The starting design is a 69-residue minibinder with two helices joined by a loop. Its target is a VOC domain-containing protein, or possibly one domain of it.

Target sequence: MPGIHHLELWVRDAGAAEPAWSWLLGRLGFVLDQVWPEGRSWSCGGAYLTLTESPNLSGDTHDRRRPGLNHVAFHGGTPDDVDVLMVEATEHGWTPLYADRYPRAGGPAHYAGWLEDVDGFKVEVVASGGAR

Starting design: GLNPAEQAIKQALIKKLATTEAEIVRFKRVIKIVKRRKMPKSILRAAKRALKDAKRERKILKRLLKFYQ

A model of the two together, with the target as the first chain:
């Protein structure tokens, strides 16, 4: 069966990370559907994203410049939806990236916003259509 | 005239000013969208704050560019 089944991100403190991720994923159509002491999971369609505390974590923050995960990209709706989300995100623990190239940091046909959380995870929110 | 290092700084400021002008236009549009969609006041305040900060940055950049005229 093709497709991504889920993504698991390790964090030092799932409770501390949850407000920023719940806001973002909720705005993007995900639903928080599992909560346990060491983690949270949000689903959308047939895939889910999990934040997990792991006792095997070797550091407190994510270094996306090492081999591994650089970022995760989500469908963000229309360009107007992305514009609003990018402003709203600053109230919810996300820092906009590449402001000097927004909204075309990914290229002239690509309308997207880029955000970083306090743990060093980078996300991209990609608009449909690319118009404007 | 300006030496090469000064010319490079001037060009970077011009580019940053253009970016800031584009941000101002976008934040004004976001404010209109937020009002039309009747979104929460917290989002409107965030958009207004973003606009105010961008306008302050524009003022600073224009002042700096006068140094290189």
């Amino acid at each position: 069966m093709p497709g991504i089944h889920h993504l698991e991100l390790w964090v030092r403190d799932a409770g501390a990370a949850e407000p920023a991720w719940s806001w973002l994923l909720g705005r993007l159509g995900f639903v928080l559907d599992q909560v346990w002491p060491e983690g949270r999971s949000w689903s959308c369609g047939g895939a889910y994203l999990t934040l997990t505390e792991s006792p095997n974590l070797s550091g407190d923050t994510h270094d996306r410049r090492r081999p591994g995960l650089n970022h995760v990209a989500f469908h963000g709706g229309t360009p107007d939806d992305v514009d609003v989300l990018m402003v709203e995100a600053t109230e919810h623990g996300w820092t906009p990236l590449y402001a000097d190239r927004y909204p075309r940091a990914g290229g002239p046909a690509h309308y997207a916003g880029w955000l970083e959380d306090v743990d060093g995870f980078k996300v991209e929110v990609v608009a449909s259509g690319g118009a404007r | 005239g300006l030496n090469p290092a000064e010319q490079a700084i001037k060009q970077a400021l011009i580019k940053k000013l253009a970016t800031t002008e584009a941000e101002i236009v976008r934040f004004k549009r976001v404010i209109k969208i937020v009002k039309r969609r009747k979104m929460p006041k917290s989002i409107l305040r965030a958009a207004k704050r973003a606009l105010k900060d961008a306008k302050r940055e524009r003022k600073i950049l224009k002042r700096l560019l006068k140094f290189y005229q």

The binder lies against an acidic, helical stretch of the target. Its first helix sets Phe27, Val30, Ile33 and Val34 against the area around the target's Val84 and Val87, while its Thr19 and Arg26 reach the target's loop residues Asp100 and Tyr102. The binder's Arg29, Arg37 and Arg49 form salt bridges with the target's Asp83, Asp81 and Glu91, respectively.

All structures and outcomes here come from computation, not experiment. Each design is compared with the baseline, the best design up to that point, and every replacement is in the binder.

## Design 1

Would Arg49Lys be a gain or a loss for binding?

Prediction: Neither one. In the second helix, Arg49 pairs with the target's Glu91, whereas lysine keeps the charge but finds no steady partner. That salt bridge appears dispensable. The baseline stays.

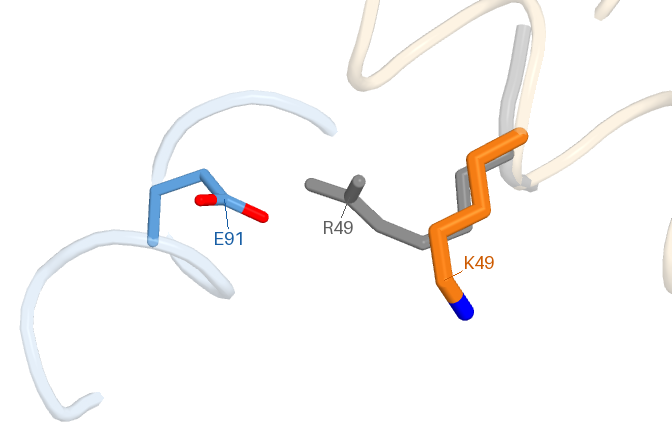
Arg49Lys beside Glu91, with the old side chain in gray, the new one in orange and the target in blue. Here and below, any dashes link polar atoms that lie close in one sampled model; the discussion ignores those that don't recur across predictions.

## Design 2

How is binding affected by Arg37Tyr?

Prediction: Very negatively. Arg37, at the end of the first helix, bridges to the target's Asp81, and with tyrosine there the binder cannot be placed reliably. Losing the charge pair, or crowding in a ring, may be responsible. Arg37 stays.

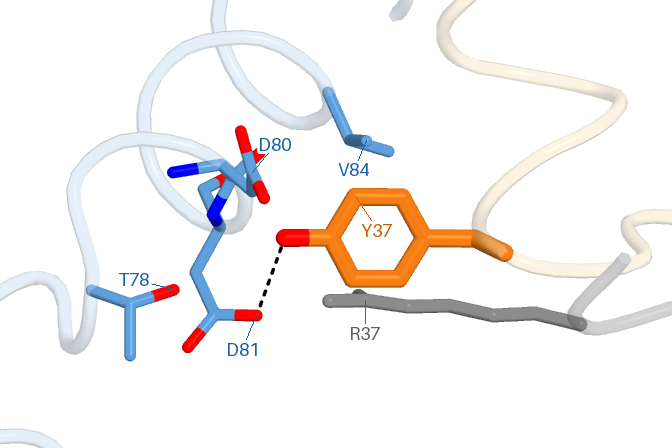
Arg37Tyr with the target's Thr78, Asp80, Asp81 and Val84.

## Design 3

What is the call on Glu23Leu/Ile33Glu/Ala46Glu/Arg49Asn: keep, cut or indifferent?

Prediction: Cut; binding worsens sharply, and no dependable pose emerges. In the baseline, Ile33 rests on the target's Asp80 and Val84, and Ala46 on its Glu91. Glutamates at these positions would face like charges, a plausible problem, though no single replacement can be blamed.

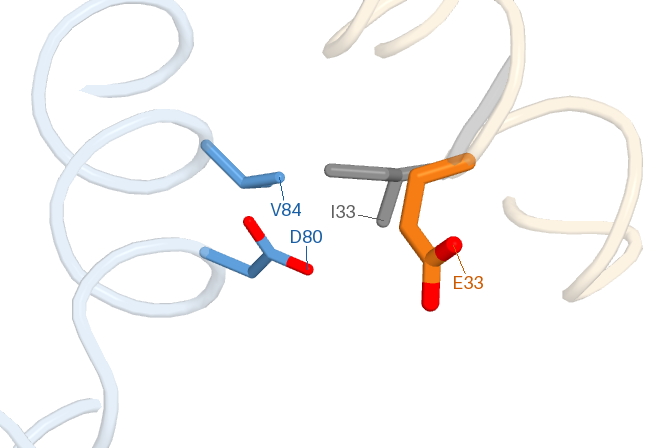
Ile33Glu laid onto the baseline pose, with the target's Asp80 and Val84.

## Design 4

Does Phe27Tyr disrupt the binder's association with the target?

Prediction: No, association is promoted. Both rings pack from the first helix against the target's Val87, while the binder's Val30 loses its contact with that valine. The added hydroxyl has no evident partner, so the contacts leave the gain unexplained. Tyr27 enters the baseline.

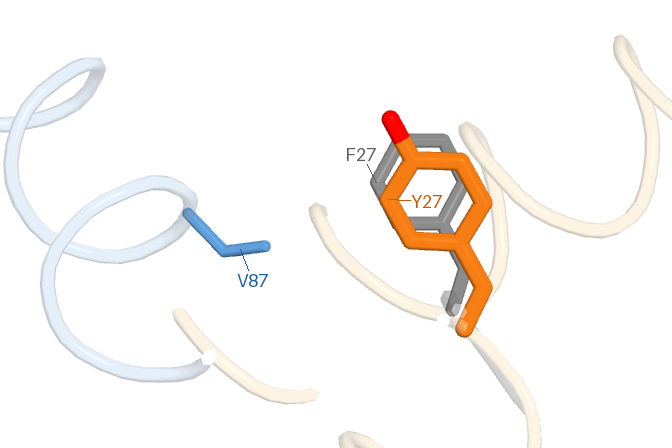
Phe27Tyr beside the target's Val87.

## Design 5

What does Ala50Leu do to the binder's affinity?

Prediction: Raises it. Ala50, in the second helix, makes no lasting contact, but leucine reaches the target's Val87. Covering more of this nonpolar side chain probably helps. Leu50 is carried forward.

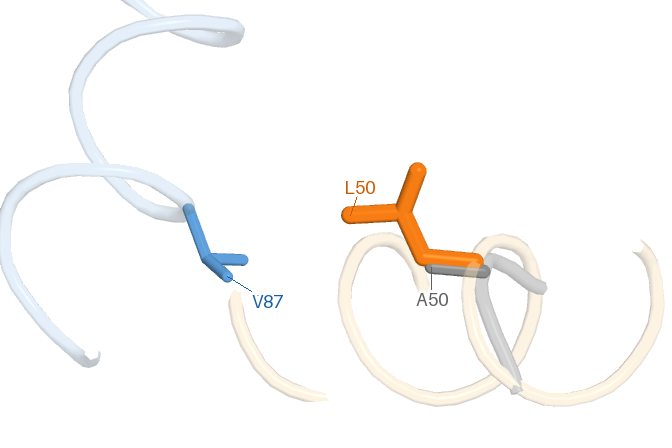
Ala50Leu beside the target's Val87.

## Design 6

Would Arg26Leu be a gain or a loss for binding?

Prediction: A gain. Leucine retains arginine's packing against the target's Asp83 and Tyr102 and adds Val87, suggesting that this spot suits a nonpolar side chain.

The pose also shifts. The binder's Arg29 trades a salt bridge with the target's Asp80 for one with Asp83 and hydrogen-bonds to Tyr111. The binder's Ala22 meets the target's Asp100, while Met39 and Ile43 lose touch with the target's Glu88 and Glu91, respectively. Leu26 joins the baseline.

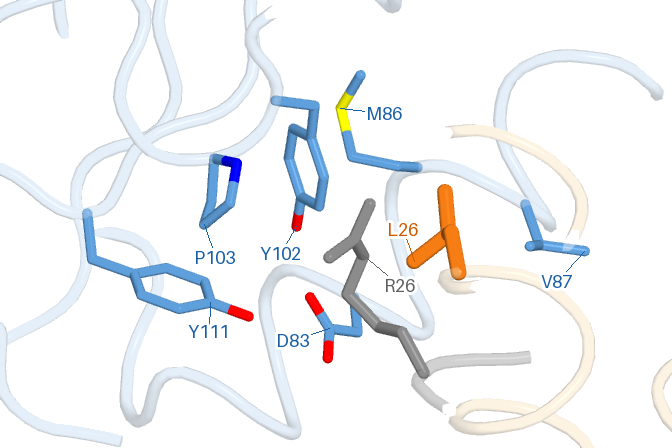
Arg26Leu with target residues including Asp83, Val87 and Tyr102.

## Design 7

How is binding affected by Thr19Leu/Arg29Ser/Ala47Asn/Leu50Glu?

Prediction: Very negatively, with no convincing placement of the binder. Serine is probably too short to reproduce Arg29's bonds to the target's Asp83 and Tyr111, and positions 47 and 50 become polar beside the target's Val87. Their separate effects are unknown. The baseline is unchanged.

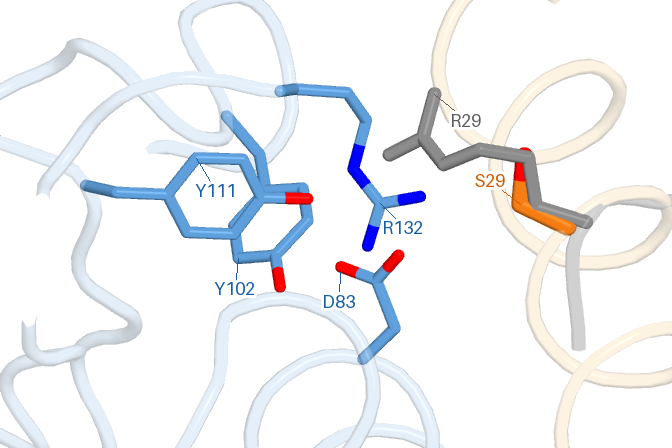
Arg29Ser laid onto the baseline pose, with the target's Asp83, Tyr102, Tyr111 and Arg132.

## Design 8

Keep, cut or indifferent: what is the call on Ile14Thr?

Prediction: Indifferent; binding is flat. Neither side chain at this first-helix position engages the target, which fits the result. Ile14 stays for now.

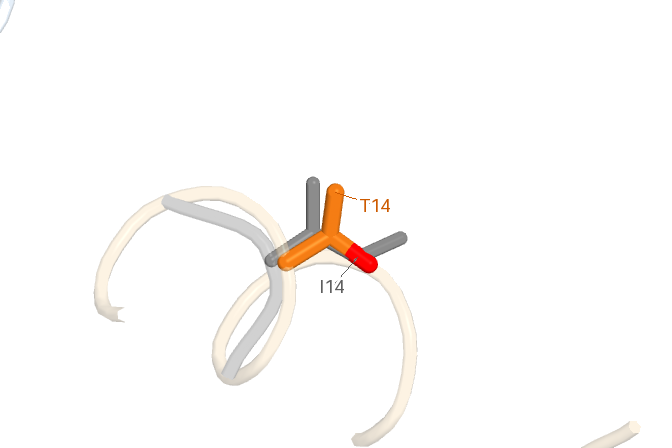
Ile14Thr, with no target residue close enough to be drawn.

## Design 9

Does Ile43Leu disrupt association with the target?

Prediction: No, association is essentially unaffected. Ile43, in the second helix, touches the target's Val87 and Glu88, and leucine keeps only Glu88. The binder's Ala46 and Arg49 also let go of the target's Glu91, again hinting that this edge has some slack. Ile43 is retained.

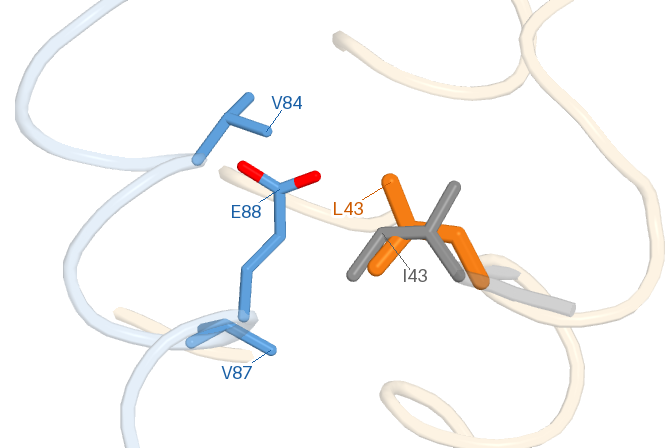
Ile43Leu with the target's Val84, Val87 and Glu88.

## Design 10

What does Ile14Thr/Ala22Gly/Met39Leu do to affinity?

Prediction: Raises it. Thr14 remains out of contact. Gly22 gives up alanine's packing on the target's Asp100 and only grazes Ala99, while Leu39, in the loop, sits on the target's Val84 as methionine did.

Elsewhere, the binder's Ile33 gains the target's Asp83, Ile43 gains Val84, and Arg29 moves clear of the target's like-charged Arg132. Since Ile14Thr alone is neutral, the other two replacements are likelier causes, but neither is isolated. All three are carried forward.

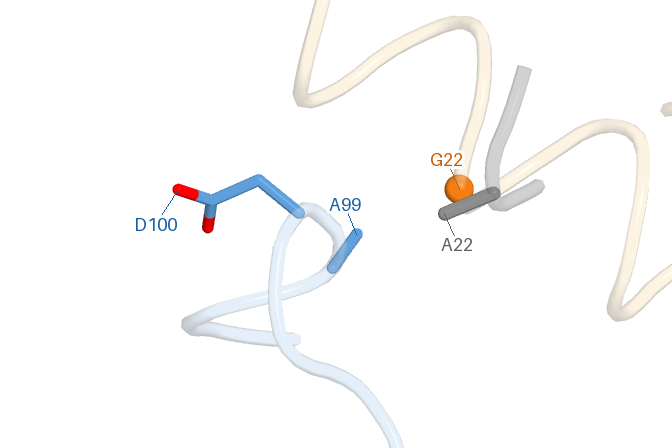
Ala22Gly beside the target's Ala99 and Asp100.

## Design 11

Would Leu26Ile/Arg29Gln/Ile33Ala be a gain or a loss for binding?

Prediction: A large loss, leaving the pose undefined. All three first-helix residues contact the target's Asp83 in the baseline. Isoleucine branches closer to the backbone, glutamine lacks the charge, and alanine would cover less of the target's Asp80 and Val84. Any of these could contribute, and none is kept.

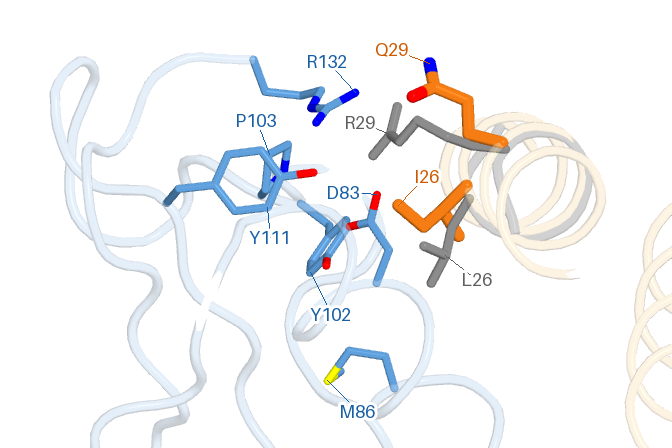
Leu26Ile/Arg29Gln laid onto the baseline pose, with target residues including Asp83, Tyr102 and Tyr111.

## Design 12

How is binding affected by Lys38Gly/Ala46Leu/Asp53Glu/Phe67Asn?

Prediction: Positively. Ala46 touches only the target's Glu91, whereas leucine also reaches Val87, and the binder's Leu26 regains contact with that valine. Positions 38, 53 and 67 have no steady target contact before or after. Leu46 is thus the natural suspect, though it is not tested alone. All four enter the baseline.

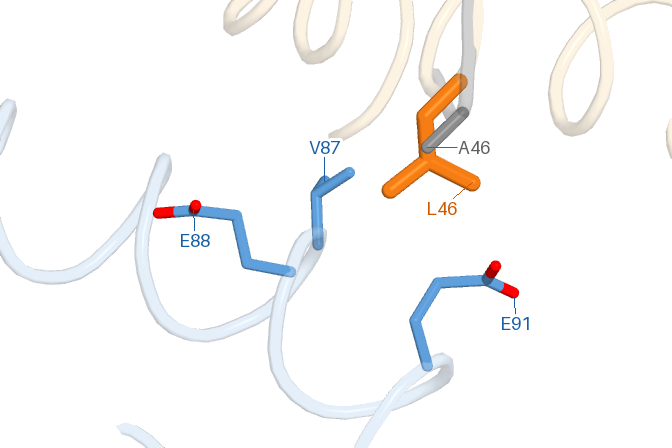
Ala46Leu with the target's Val87, Glu88 and Glu91.

## Design 13

What is the call on Val30Arg/Leu46Ala/Ala47Gly: keep, cut or indifferent?

Prediction: Cut; binding worsens greatly, and no reliable pose remains. Val30 nestles among the target's Asp83, Val84 and Val87, where a long, charged arginine may not fit. The other replacements trim side chains near Val87, and glycine may loosen the second helix. The causes cannot be separated.

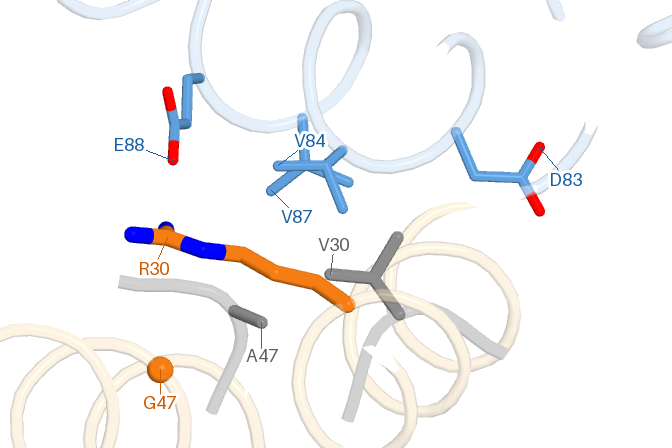
Val30Arg and Ala47Gly with the target's Asp83, Val84, Val87 and Glu88.

## Design 14

Does Thr19Val disrupt association with the target?

Prediction: No, association is about the same. Threonine skims the target's Ala99 and Asp100, and the similarly sized valine packs on Asp100. A nonpolar contact with this charged loop residue seems to add little. Thr19 stays.

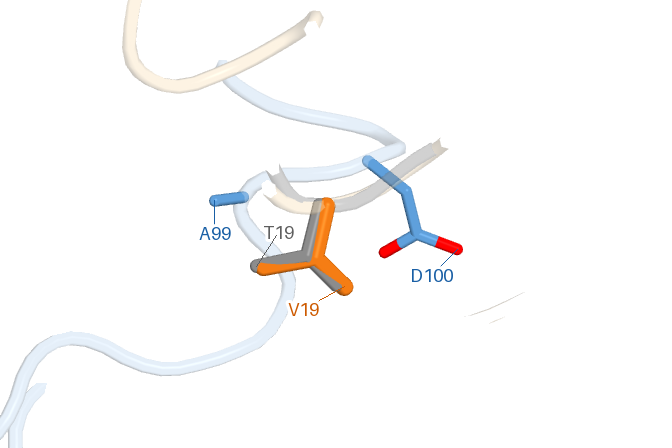
Thr19Val beside the target's Ala99 and Asp100.

## Design 15

What does Leu26Arg do to affinity?

Prediction: Lowers it steeply. Leucine packs against the target's Asp83, Val87 and Tyr102, and restoring arginine leaves the binder without a trustworthy pose. The starting design accommodates arginine here, so the shifted pose and later replacements may have left it less room. Leu26 is retained.

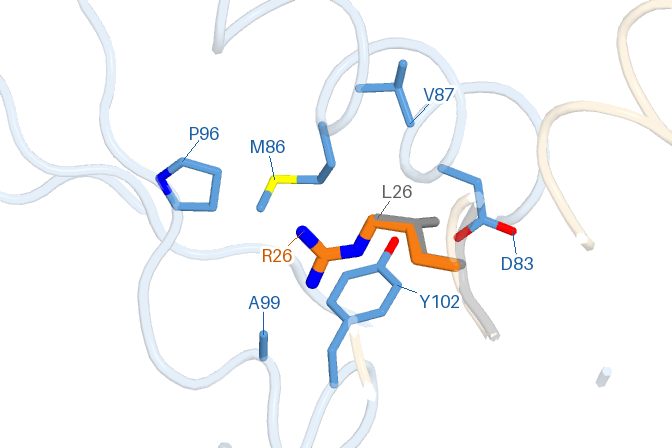
Leu26Arg laid onto the baseline pose, with target residues including Asp83, Val87 and Tyr102.

## Design 16

Would Ala18Glu/Tyr27Asp/Arg29Lys/Leu50Phe be a gain or a loss for binding?

Prediction: A loss. Glu18 brings a like charge near the target's Asp100, Asp27 hardly reaches the Val87 that tyrosine covered, and Lys29 only brushes arginine's partners, the target's Asp83 and Tyr111. Phe50 packs on the target's Val87 and Thr90, which leucine by now merely grazes, but any benefit appears outweighed. The baseline holds.

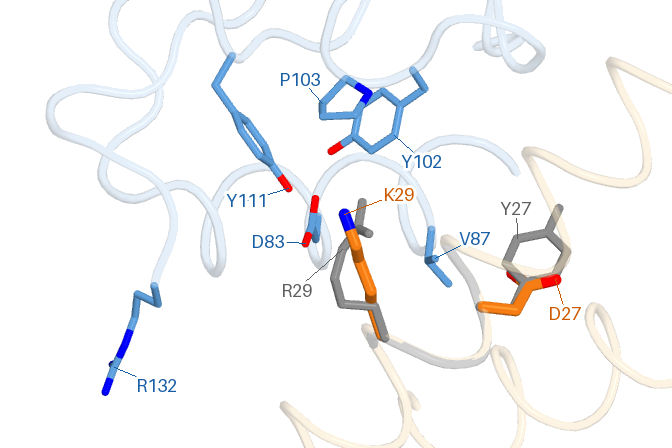
Arg29Lys and Tyr27Asp with target residues including Asp83, Val87 and Tyr111.

## Design 17

How is binding affected by Arg29Lys alone?

Prediction: It isn't, really. Lysine drops the salt bridge to the target's Asp83 but keeps the hydrogen bond to Tyr111. That bridge appears optional, and this replacement alone is unlikely to explain the previous loss. Arg29 stays.

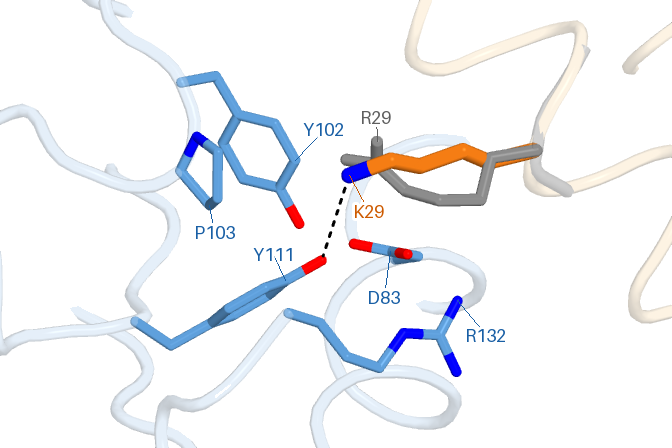
Arg29Lys with target residues including Asp83, Tyr111 and Arg132.

## Design 18

Keep, cut or indifferent: what is the call on Glu23Pro?

Prediction: Cut; binding worsens. Proline packs on the target's Ala99, which glutamate scarcely reaches, but the binder's Ile33 loses the target's Asp83. Proline cannot donate a backbone hydrogen bond and may distort the first helix.

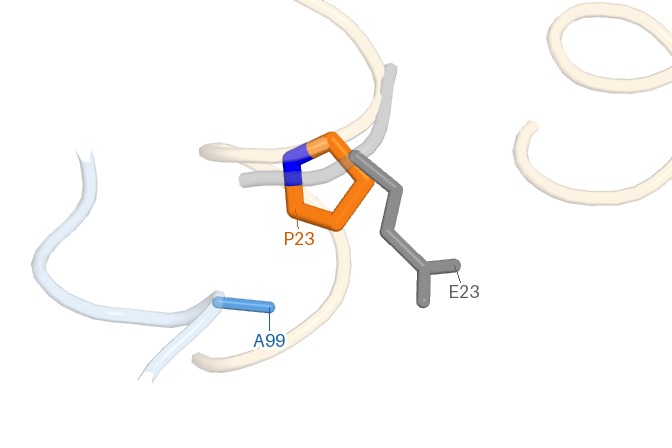
Glu23Pro beside the target's Ala99.

## Design 19

Does Ala47Leu disrupt association with the target?

Prediction: Yes, association is badly disrupted. Leucine presses on the target's Val87, which alanine only skims, while the binder's Ile43 loses the target's Val84 and Leu46 loses Val87. The extra bulk probably wedges the second helix away. Ala47 stays.

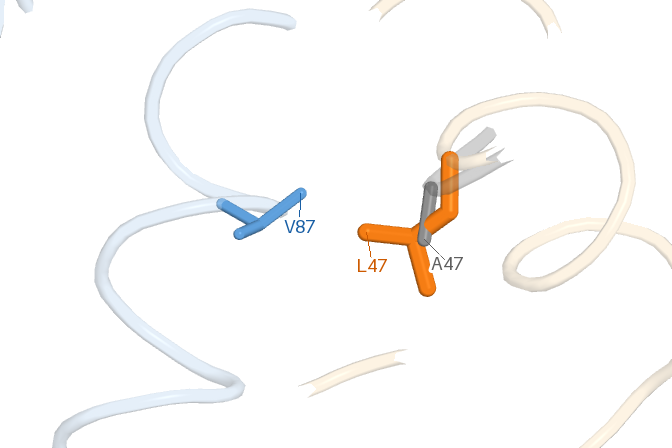
Ala47Leu beside the target's Val87.

## What this target wants

The best design overall is design 12, predicted to bind far better than the start and with a confidently modelled interface.

Final design: GLNPAEQAIKQALTKKLATTEGEIVLYKRVIKIVKRRGLPKSILRLAKRLLKEAKRERKILKRLLKNYQ

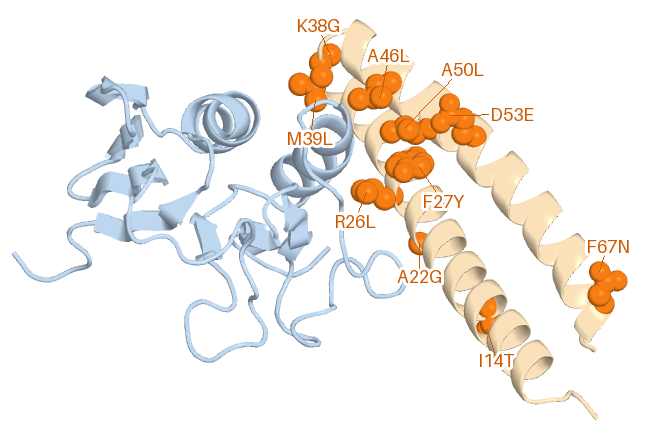
The final complex, with the target in pale blue, the binder in pale orange and side chains that differ from the start as orange spheres.

The predictions favor a closely fitted, largely nonpolar cover over the target's Val84 and Val87. The binder's Leu26, Tyr27, Val30 and Ile33 supply it from the first helix, Leu39 from the loop, and Ile43 and Leu46 from the second helix. Single replacements support leucine at 26, tyrosine at 27 and leucine at 50, although Leu50 ends up at the margin. Position 47 seems to need a small side chain such as alanine.

Around this patch, the predictions favor positive side chains facing the target's acids: Arg36 with Asp80, Arg37 with Asp81, Arg29 with Asp83 and Arg49 with Glu91. Lysine serves about as well at 29 and 49.

They argue against arginine at 26, tyrosine at 37, leucine at 47 and proline at 23. Less certainly, because these changes come only in groups, they discourage adding acidic residues opposite the target's acids or putting charges against its two valines.